The target is a GatB/YqeY domain-containing protein from Chloroflexota.

Target sequence: MSLKDQLQADLKTAMLSKQEQRRDVIRFTQAALKNAELAKQQKLVKERSHLWQTGQVDAEGNRIINEAELEKQRAEIDQLARLTDEEQLAVLTTEVKRRRETIADAENAGRSELLKQEQAELEILLDYLPKQLSREAVMAAAQKVVAEVGAKSPQDTGKVMSKLMPQLKGKADGKLISEVVKELLVG

Starting minibinder sequence: MSEELTESEKEILRMAVDRYRELVKGGYSPKSAMLLVSLEFRPASSSPVGKEFREAIWEAYREYLREGR

Predicted starting complex, target first:
């Protein structure tokens, strides 16, 4: 079951149970997914726009497009613009990161009502993330990558991170990953 | 007035109408501009956003014909 499907099912439950905060967080997340799909659509259109541009004008001075090609591309783009499960989780991970930053800012500014609200919303969002890897699991993955790339010093951190991060995306906090790699290469 | 549209959907509609006007100013016929914007903004014909999108574009087109804005 995709994140999109889970959010839709949970929206219905939250509305029936009158859980207003949960409803609002779910709707916000659905809007973020819709906006990400729109962005993917527009990127595909930009990449393919040359296919229907003719460079010509008609007798009235209107720019001529190849309408048949445009309609063909519409069908293809509609399929290609759908977010993958990985892309949907990336949208959620970005929203979680942003809320963690807002929480830190609210703490530093002494804004207790904003802090309480953002923490409650973060807890709702975290329910949708994949089960997070333990420190031991992150360490094991990092050790394997360190061995694979032959990393021996802090100078090799970027090399390790570039291979390790794709494997752990969405499954562990970036801070934890960085700390683990630093431990392996410094200590 | 339609209370079915979220604030995000209203923003997307406004962006789409602005894009339509830009394309007509850029030399596309109203028909071509509508086809291009529909592709860029992918409104489903059966959704409330898709219907509101088409109606808003027709209104903008009529306004453009009256004053060229």
């Amino acid at each position: 079951m995709s994140l999109k499907d889970q959010l839709q099912a949970d929206l219905k439950t939250a509305m029936l149970s009158k859980q207003e905060q949960r409803r609002d967080v779910i709707r916000f997340t659905q809007a973020a997914l819709k906006n990400a799909e729109l962005a993917k659509q527009q990127k595909l259109v930009k990449e393919r726009s040359h296919l229907w541009q003719t460079g010509q004008v008609d007798a009235e001075g209107n720019r001529i497009i190849n309408e048949a090609e445009l309609e063909k591309q519409r069908a293809e783009i509609d399929q290609l613009a759908r977010l993958t499960d990985e892309e949907q989780l990336a949208v959620l991970t970005t929203e979680v990161k942003r809320r963690r930053e807002t929480i830190a800012d609210a703490e530093n500014a002494g804004r207790s009502e904003l802090l309480k609200q953002e923490q409650a919303e973060l807890e709702i969002l975290l329910d949708y993330l994949p089960k997070q890897l333990s420190r031991e699991a992150v360490m094991a993955a990092a050790q394997k990558v360190v061995a694979e790339v032959g990393a021996k010093s802090p100078q090799d951190t970027g090399k390790v991170m570039s291979k390790l991060m794709p494997q752990l995306k969405g499954k562990a906090d970036g801070k934890l990953i960085s700390e683990v790699v630093k431990e392996l290469l410094v200590g | 007035m339609s209370e079915e549209l979220t604030e995000s959907e209203k923003e997307i509609l406004r962006m789409a109408v602005d894009r339509y006007r830009e394309l007509v100013k850029g030399g596309y016929s109203p028909k071509s501009a509508m086809l291009l914007v529909s592709l860029e903004f992918r409104p489903a014909s059966s959704s409330p956003v898709g219907k509101e999108f088409r109606e808003a574009i027709w209104e903008a087109y009529r306004e453009y014909l009256r004053e060229g804005r």

Every structure and every change in binding described here is computed, and none is measured.

The first trial introduces G27L+L36F+E40P, and relative to the starting design, predicted binding deteriorates sharply. Originally, the binder's loop residue G27 forms a backbone hydrogen bond with target R63, while in helix 2, L36 rests on target W52 and I65 and E40 hydrogen-bonds through backbone to Q42. The variant cannot be placed reliably. Losing a flexible glycine, enlarging an interface leucine and putting proline in a helix could each be responsible.

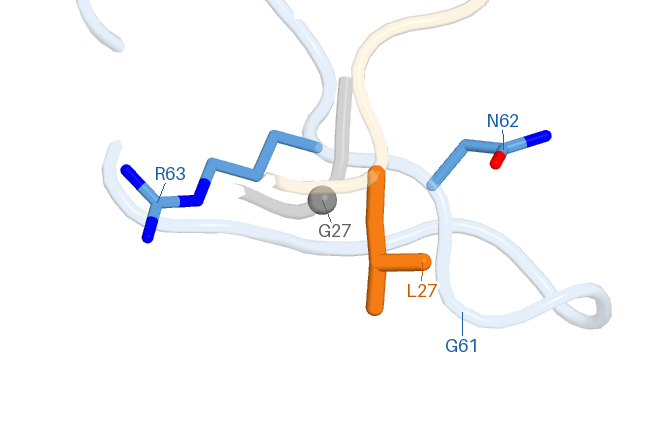
G27L beside target G61, N62 and R63, with the old side chain gray, the new one orange and target residues blue. Dashes in these pictures mark polar contacts in a single prediction; the text goes by what most predictions agree on, which may be fewer bonds.

Should E9Q+L35Y+A56Q be adopted, the target is expected to be held far more weakly. In the current lead, E9 forms a salt bridge with target K34, and L35 lies against target E67 and L70 with a backbone hydrogen bond to R74. A56, in helix 3, makes no lasting contact. Again no dependable pose emerges. Glutamine lacks the charge for the salt bridge and tyrosine may fit poorly, but their effects cannot be separated.

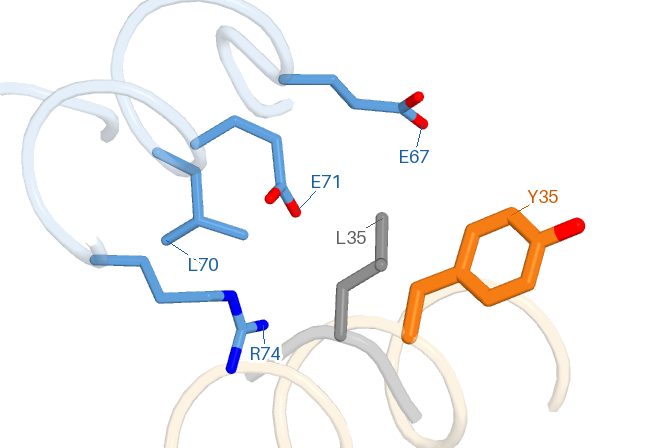
L35Y laid onto the earlier pose, near target E67, L70, E71 and R74.

Set against the current lead, the S29N+F41P+R42S variant is predicted to bind more weakly. Binder S29 originally touches target N62, F41 covers L38, and R42 lies along Q41 and pairs with D78, though close to the like-charged R82. The variant docks differently, and none of the replacements keeps a stable contact. Giving up hydrophobic packing and a salt bridge together plausibly contributes.

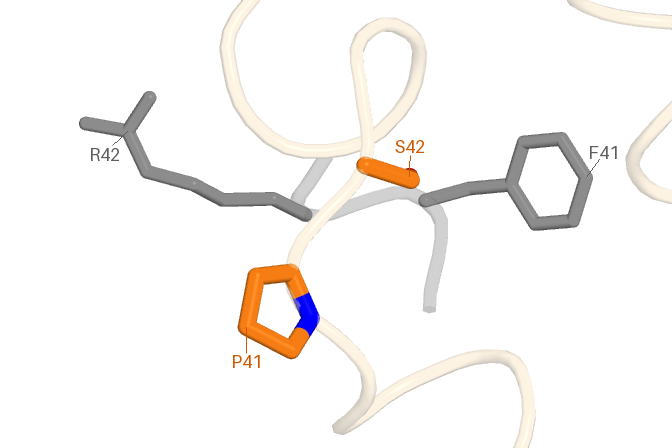
R42S and F41P, with the old binder laid onto the new pose and no target residue near enough to draw.

For L39N+E40L, modelled binding falls steeply relative to the current lead. Binder L39 sits in a pocket formed by target V45, W52, L70 and R74 and makes a backbone hydrogen bond to Q41, while E40 makes one to Q42. No trustworthy pose is found for the variant. Burying polar asparagine in this largely hydrophobic pocket is a likely cost, although E40L may share the blame.

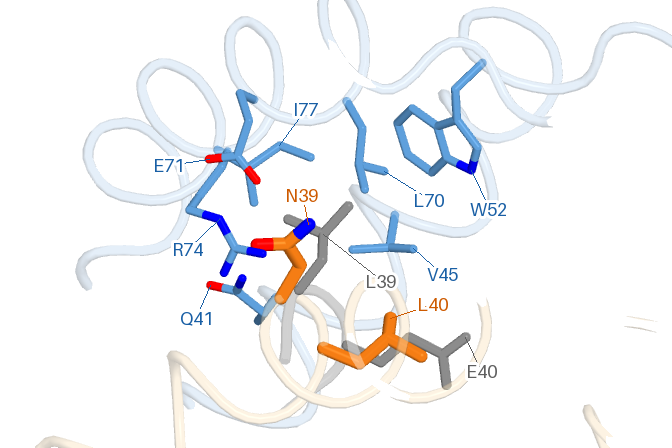
L39N and E40L laid onto the earlier pose, near target Q41, V45, W52, L70 and R74.

If S8L+L39F is adopted, the predicted hold on the target weakens. Binder S8 only grazes target A31 and N35, and leucine there finds no consistent partner. F39 occupies the same pocket as leucine but loses the hydrogen bond to target Q41. The binder shifts, gaining contacts with target I64 and the R63 backbone, while its E9, I12 and S29 part from target K34, L38 and N62, respectively. The gains at the target's loop appear not to repay the detachment of helix 1.

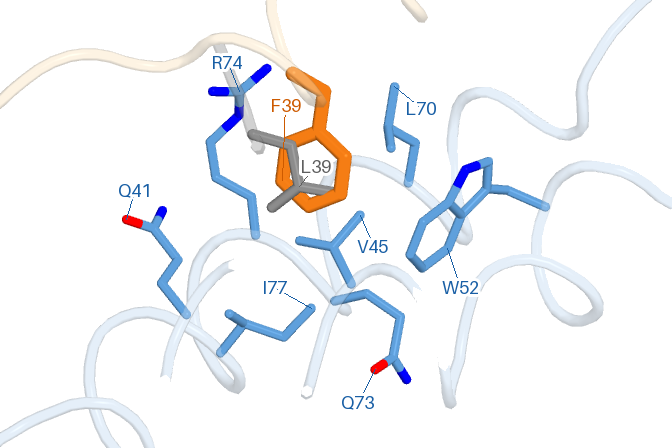
L39F among target Q41, V45, W52, L70, R74 and I77.

Between the S8N+E9D variant and the current lead, the variant is predicted to bind more tightly. Where serine scarcely reaches the target, binder N8 rests against A31 and hydrogen-bonds to N35. D9 is shorter than glutamate but keeps the salt bridge with target K34. The longer reach of a polar amide is a reasonable explanation, though neither substitution is tested alone. Both are carried forward.

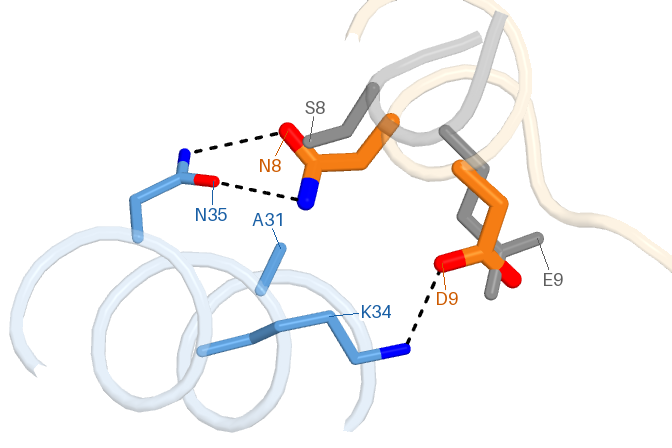
S8N and E9D beside target A31, K34 and N35.

With G26A+L36R, computed binding deteriorates greatly relative to the new lead. Binder G26, at the end of helix 1, has a backbone hydrogen bond to target R63, and L36 nestles against W52, I65 and L70. The variant takes another pose in which neither position stays in contact. A charged arginine probably suits this hydrophobic patch poorly, and alanine may disfavor the backbone shape that glycine allows.

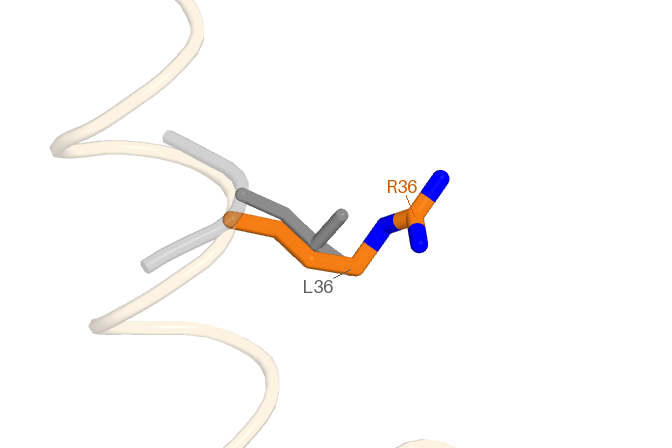
L36R, with the old binder laid onto the new pose and no target residue near enough to draw.

Should E11R+R42N+S45P be introduced, the model has the target held much more loosely. The binder docks in a different way, and N42 retains none of arginine's contacts with target Q41 and D78. The previously unengaged loop position 45 now presses its proline against target N35, A39 and Q42, while position 11 stays off the target. With the whole pose changed, no single cause can be identified.

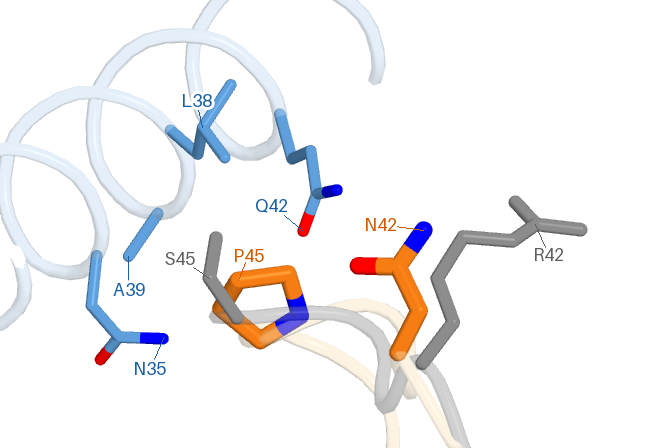
R42N and S45P, with the old binder laid onto the new pose, near target N35, L38, A39 and Q42.

Compared with the current lead, the E4D+R42N+V49F variant binds more tightly in the prediction. Binder N42 trades the salt bridge with target D78 for hydrogen bonds to D78 and Q41, and still lies against Q41. F49, in helix 3, brushes target K34, which valine does not, and position 4 remains out of contact. A neutral amide may suit a site with both acidic D78 and basic R82 nearby, but the preceding trial shows that it guarantees no gain. All three substitutions are retained.

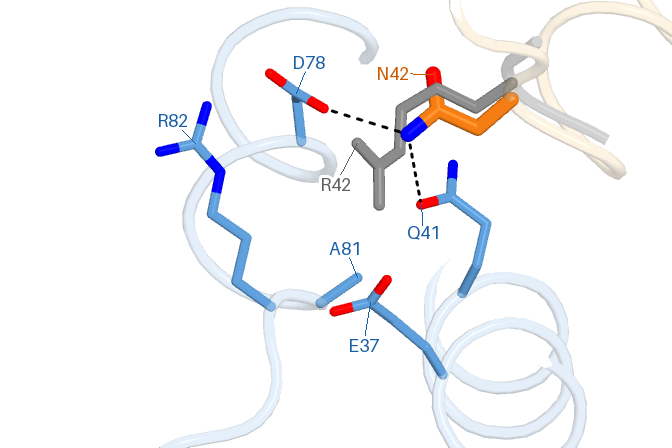
R42N near target E37, Q41, D78, A81 and R82.

The next trial adds E11R+S45P, and predicted binding drops far below that of the current lead. Neither E11 nor S45 of the binder has a persistent partner beforehand. R11 acquires none, and P45 comes to rest on target L38. These contacts do not explain so large a loss.

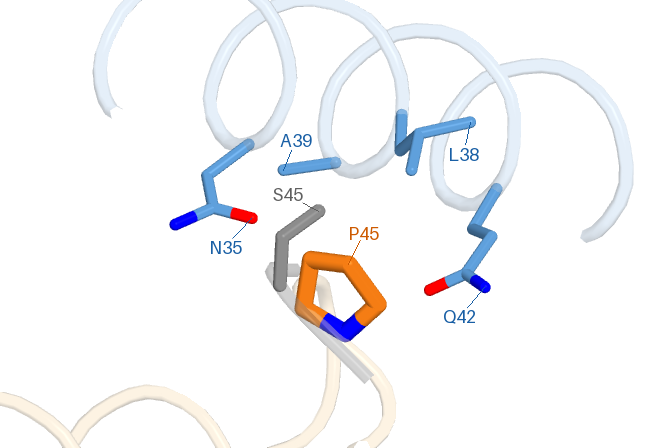
S45P, with the old binder laid onto the new pose, near target N35, L38, A39 and Q42.

Were N8M+I12S+N42H adopted, the target would be held far less tightly, according to the model. Binder M8 touches target A31 and N35 but gives up the hydrogen bond. I12 lies against target K34 and L38, whereas serine hardly reaches L38, and binder F41 loses that partner too. H42 keeps the hydrogen bond to target D78 but not the one to Q41. Uncovering the hydrophobic L38 while shedding polar contacts probably accounts for the decline.

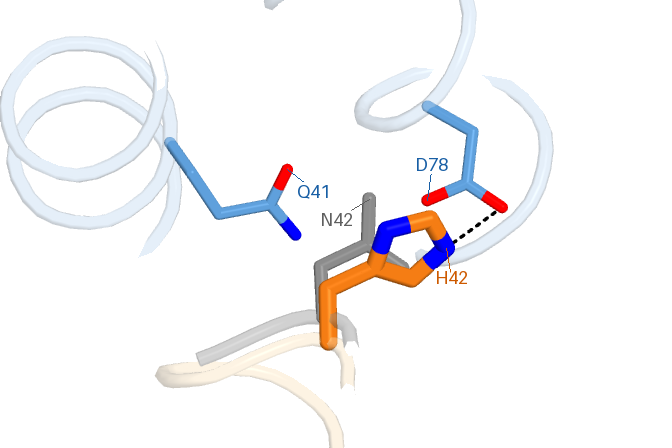
N42H beside target Q41 and D78.

Weighed against the current lead, the G27R+L35A+L39F variant is the weaker predicted binder. R27 preserves the backbone hydrogen bond to target R63, so that bond does not strictly need glycine. A35 loses leucine's contact with target E67 and only skims L70 and R74. F39 keeps its earlier contacts and extends to target Q73 and I77. The wider reach brings no net benefit here, perhaps because trimming position 35 offsets it.

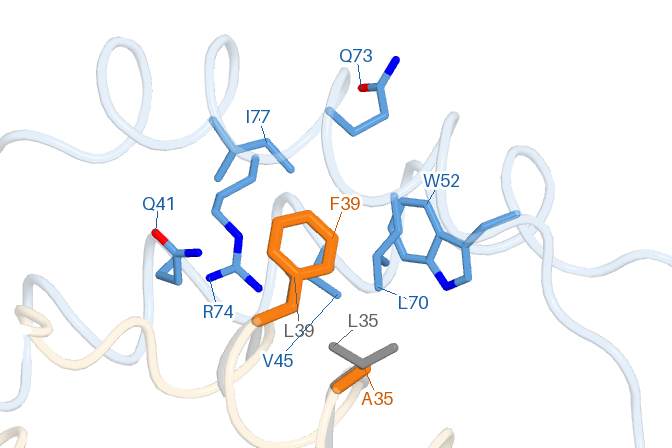
L39F and L35A near target Q41, V45, W52, L70, Q73, R74 and I77.

For E40V+F49Y, expected binding declines steeply relative to the current lead. Binder E40 makes only glancing contacts in the lead, whereas valine settles against target L38, Q42 and V45. Y49 loses the light touch on target K34. Elsewhere, binder S38 gains a backbone hydrogen bond to target R74, but L36 leaves I65 and N42 no longer rests on Q41. Valine, which is β-branched and less favorable in helices, may disturb the seating of helix 2, though its effect is not isolated.

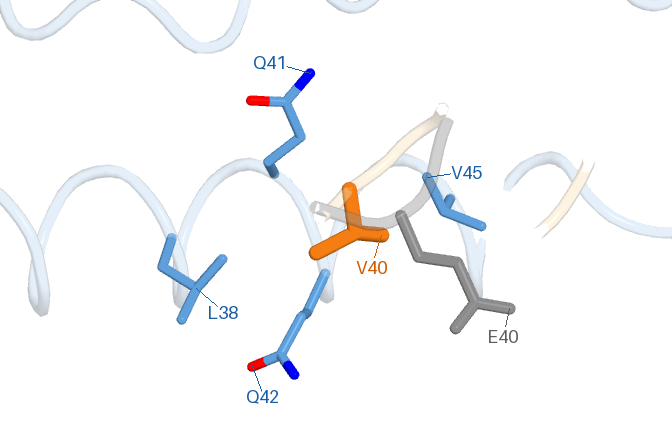
E40V beside target L38, Q41, Q42 and V45.

Should E11R+S45P+W58R be adopted, the target is predicted to be held more tightly. Binder R11 now hydrogen-bonds to target N35, which glutamate does not, while positions 45 and 58 lack lasting contacts before and after. The same lead fares much worse with only E11R+S45P, so W58R makes the difference in this background. Because it lies in helix 3, off the interface, its effect is presumably indirect, and the contacts do not reveal how it acts. All three substitutions pass into the lead.

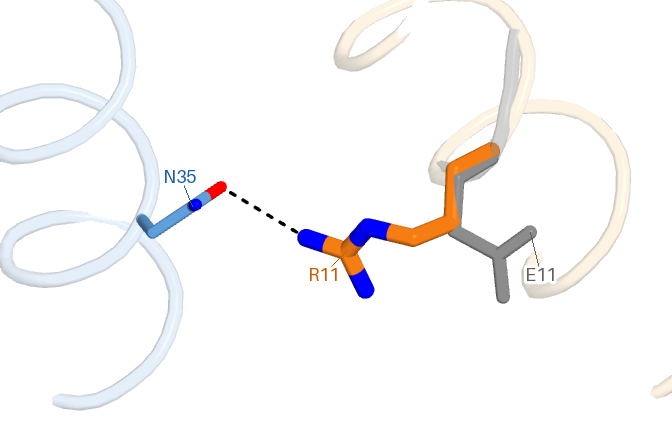
E11R beside target N35.

The S38G+G68N variant and the current lead are predicted to bind about equally well. Binder position 38 merely grazes target R74 as either serine or glycine, and position 68, near the C-terminus, has no regular partner in either form. Little changes at the interface, and the substitutions are not kept.

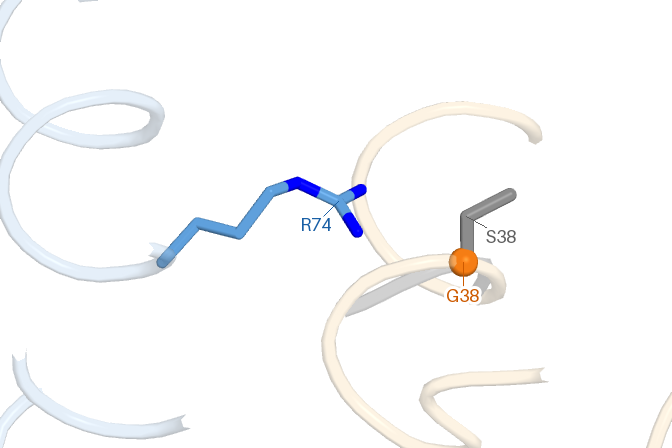
S38G beside target R74.

With V24L+L35N, modelled binding deteriorates severely relative to the current lead. Binder L35 rests on target E67 and has a backbone hydrogen bond to R74. In the variant's altered pose, asparagine loses both and only brushes target Q42. Position 24 stays out of contact throughout. Tyrosine, alanine and asparagine at position 35 all appear in losing variants, which suggests that leucine's size and shape suit the site, although none is tested alone.

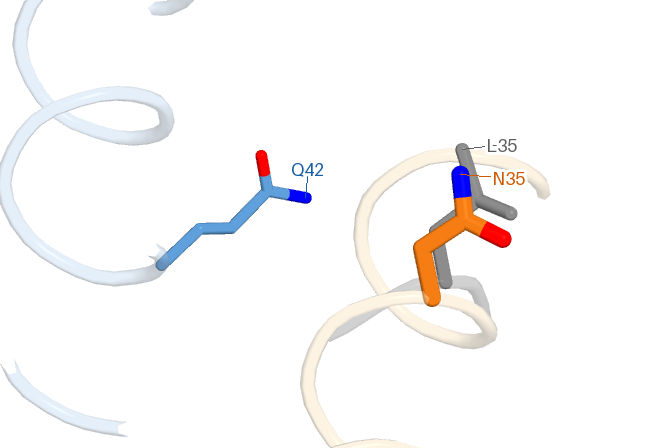
L35N, with the old binder laid onto the new pose, near target Q42.

The best design overall carries E4D+S8N+E9D+E11R+R42N+S45P+V49F+W58R. It is predicted to bind far better than the starting design, and its interface is modelled with confidence.

Final sequence: MSEDLTENDKRILRMAVDRYRELVKGGYSPKSAMLLVSLEFNPAPSSPFGKEFREAIREAYREYLREGR

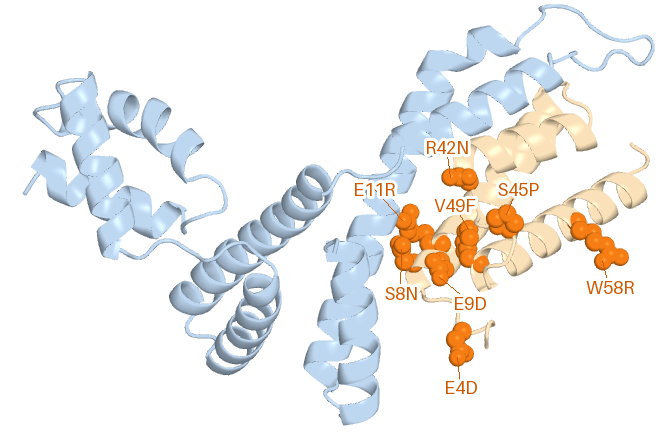
The whole final complex, with the target pale blue, the binder pale orange and side chains that differ from the start as orange spheres.

The predictions favor a binder with a preserved hydrophobic center. Leucines at binder positions 35, 36 and 39 cover the target surface formed by V45, W52, I65, E67, L70 and R74, while I12 and F41 cover target L38. On one flank, the backbones of binder G26 and G27 hydrogen-bond to target R63, Y28 hydrogen-bonds to Q53 and R63, and K31 pairs with E67. The favored new contacts are mainly polar and peripheral: asparagine at binder position 8 and arginine at 11 bond to target N35, and asparagine at 42 to D78, while an acid at 9 maintains the salt bridge with K34.

The predictions disfavor variants that put polar, charged or aromatic residues in place of the central leucines, shrink L35 or I12, or replace F41, E40, G26 or G27. These preferences come from combined substitutions and remain inferences for any one position. Added packing does not by itself improve predicted binding, and a residue off the interface, such as R58, can decide whether other substitutions are favored.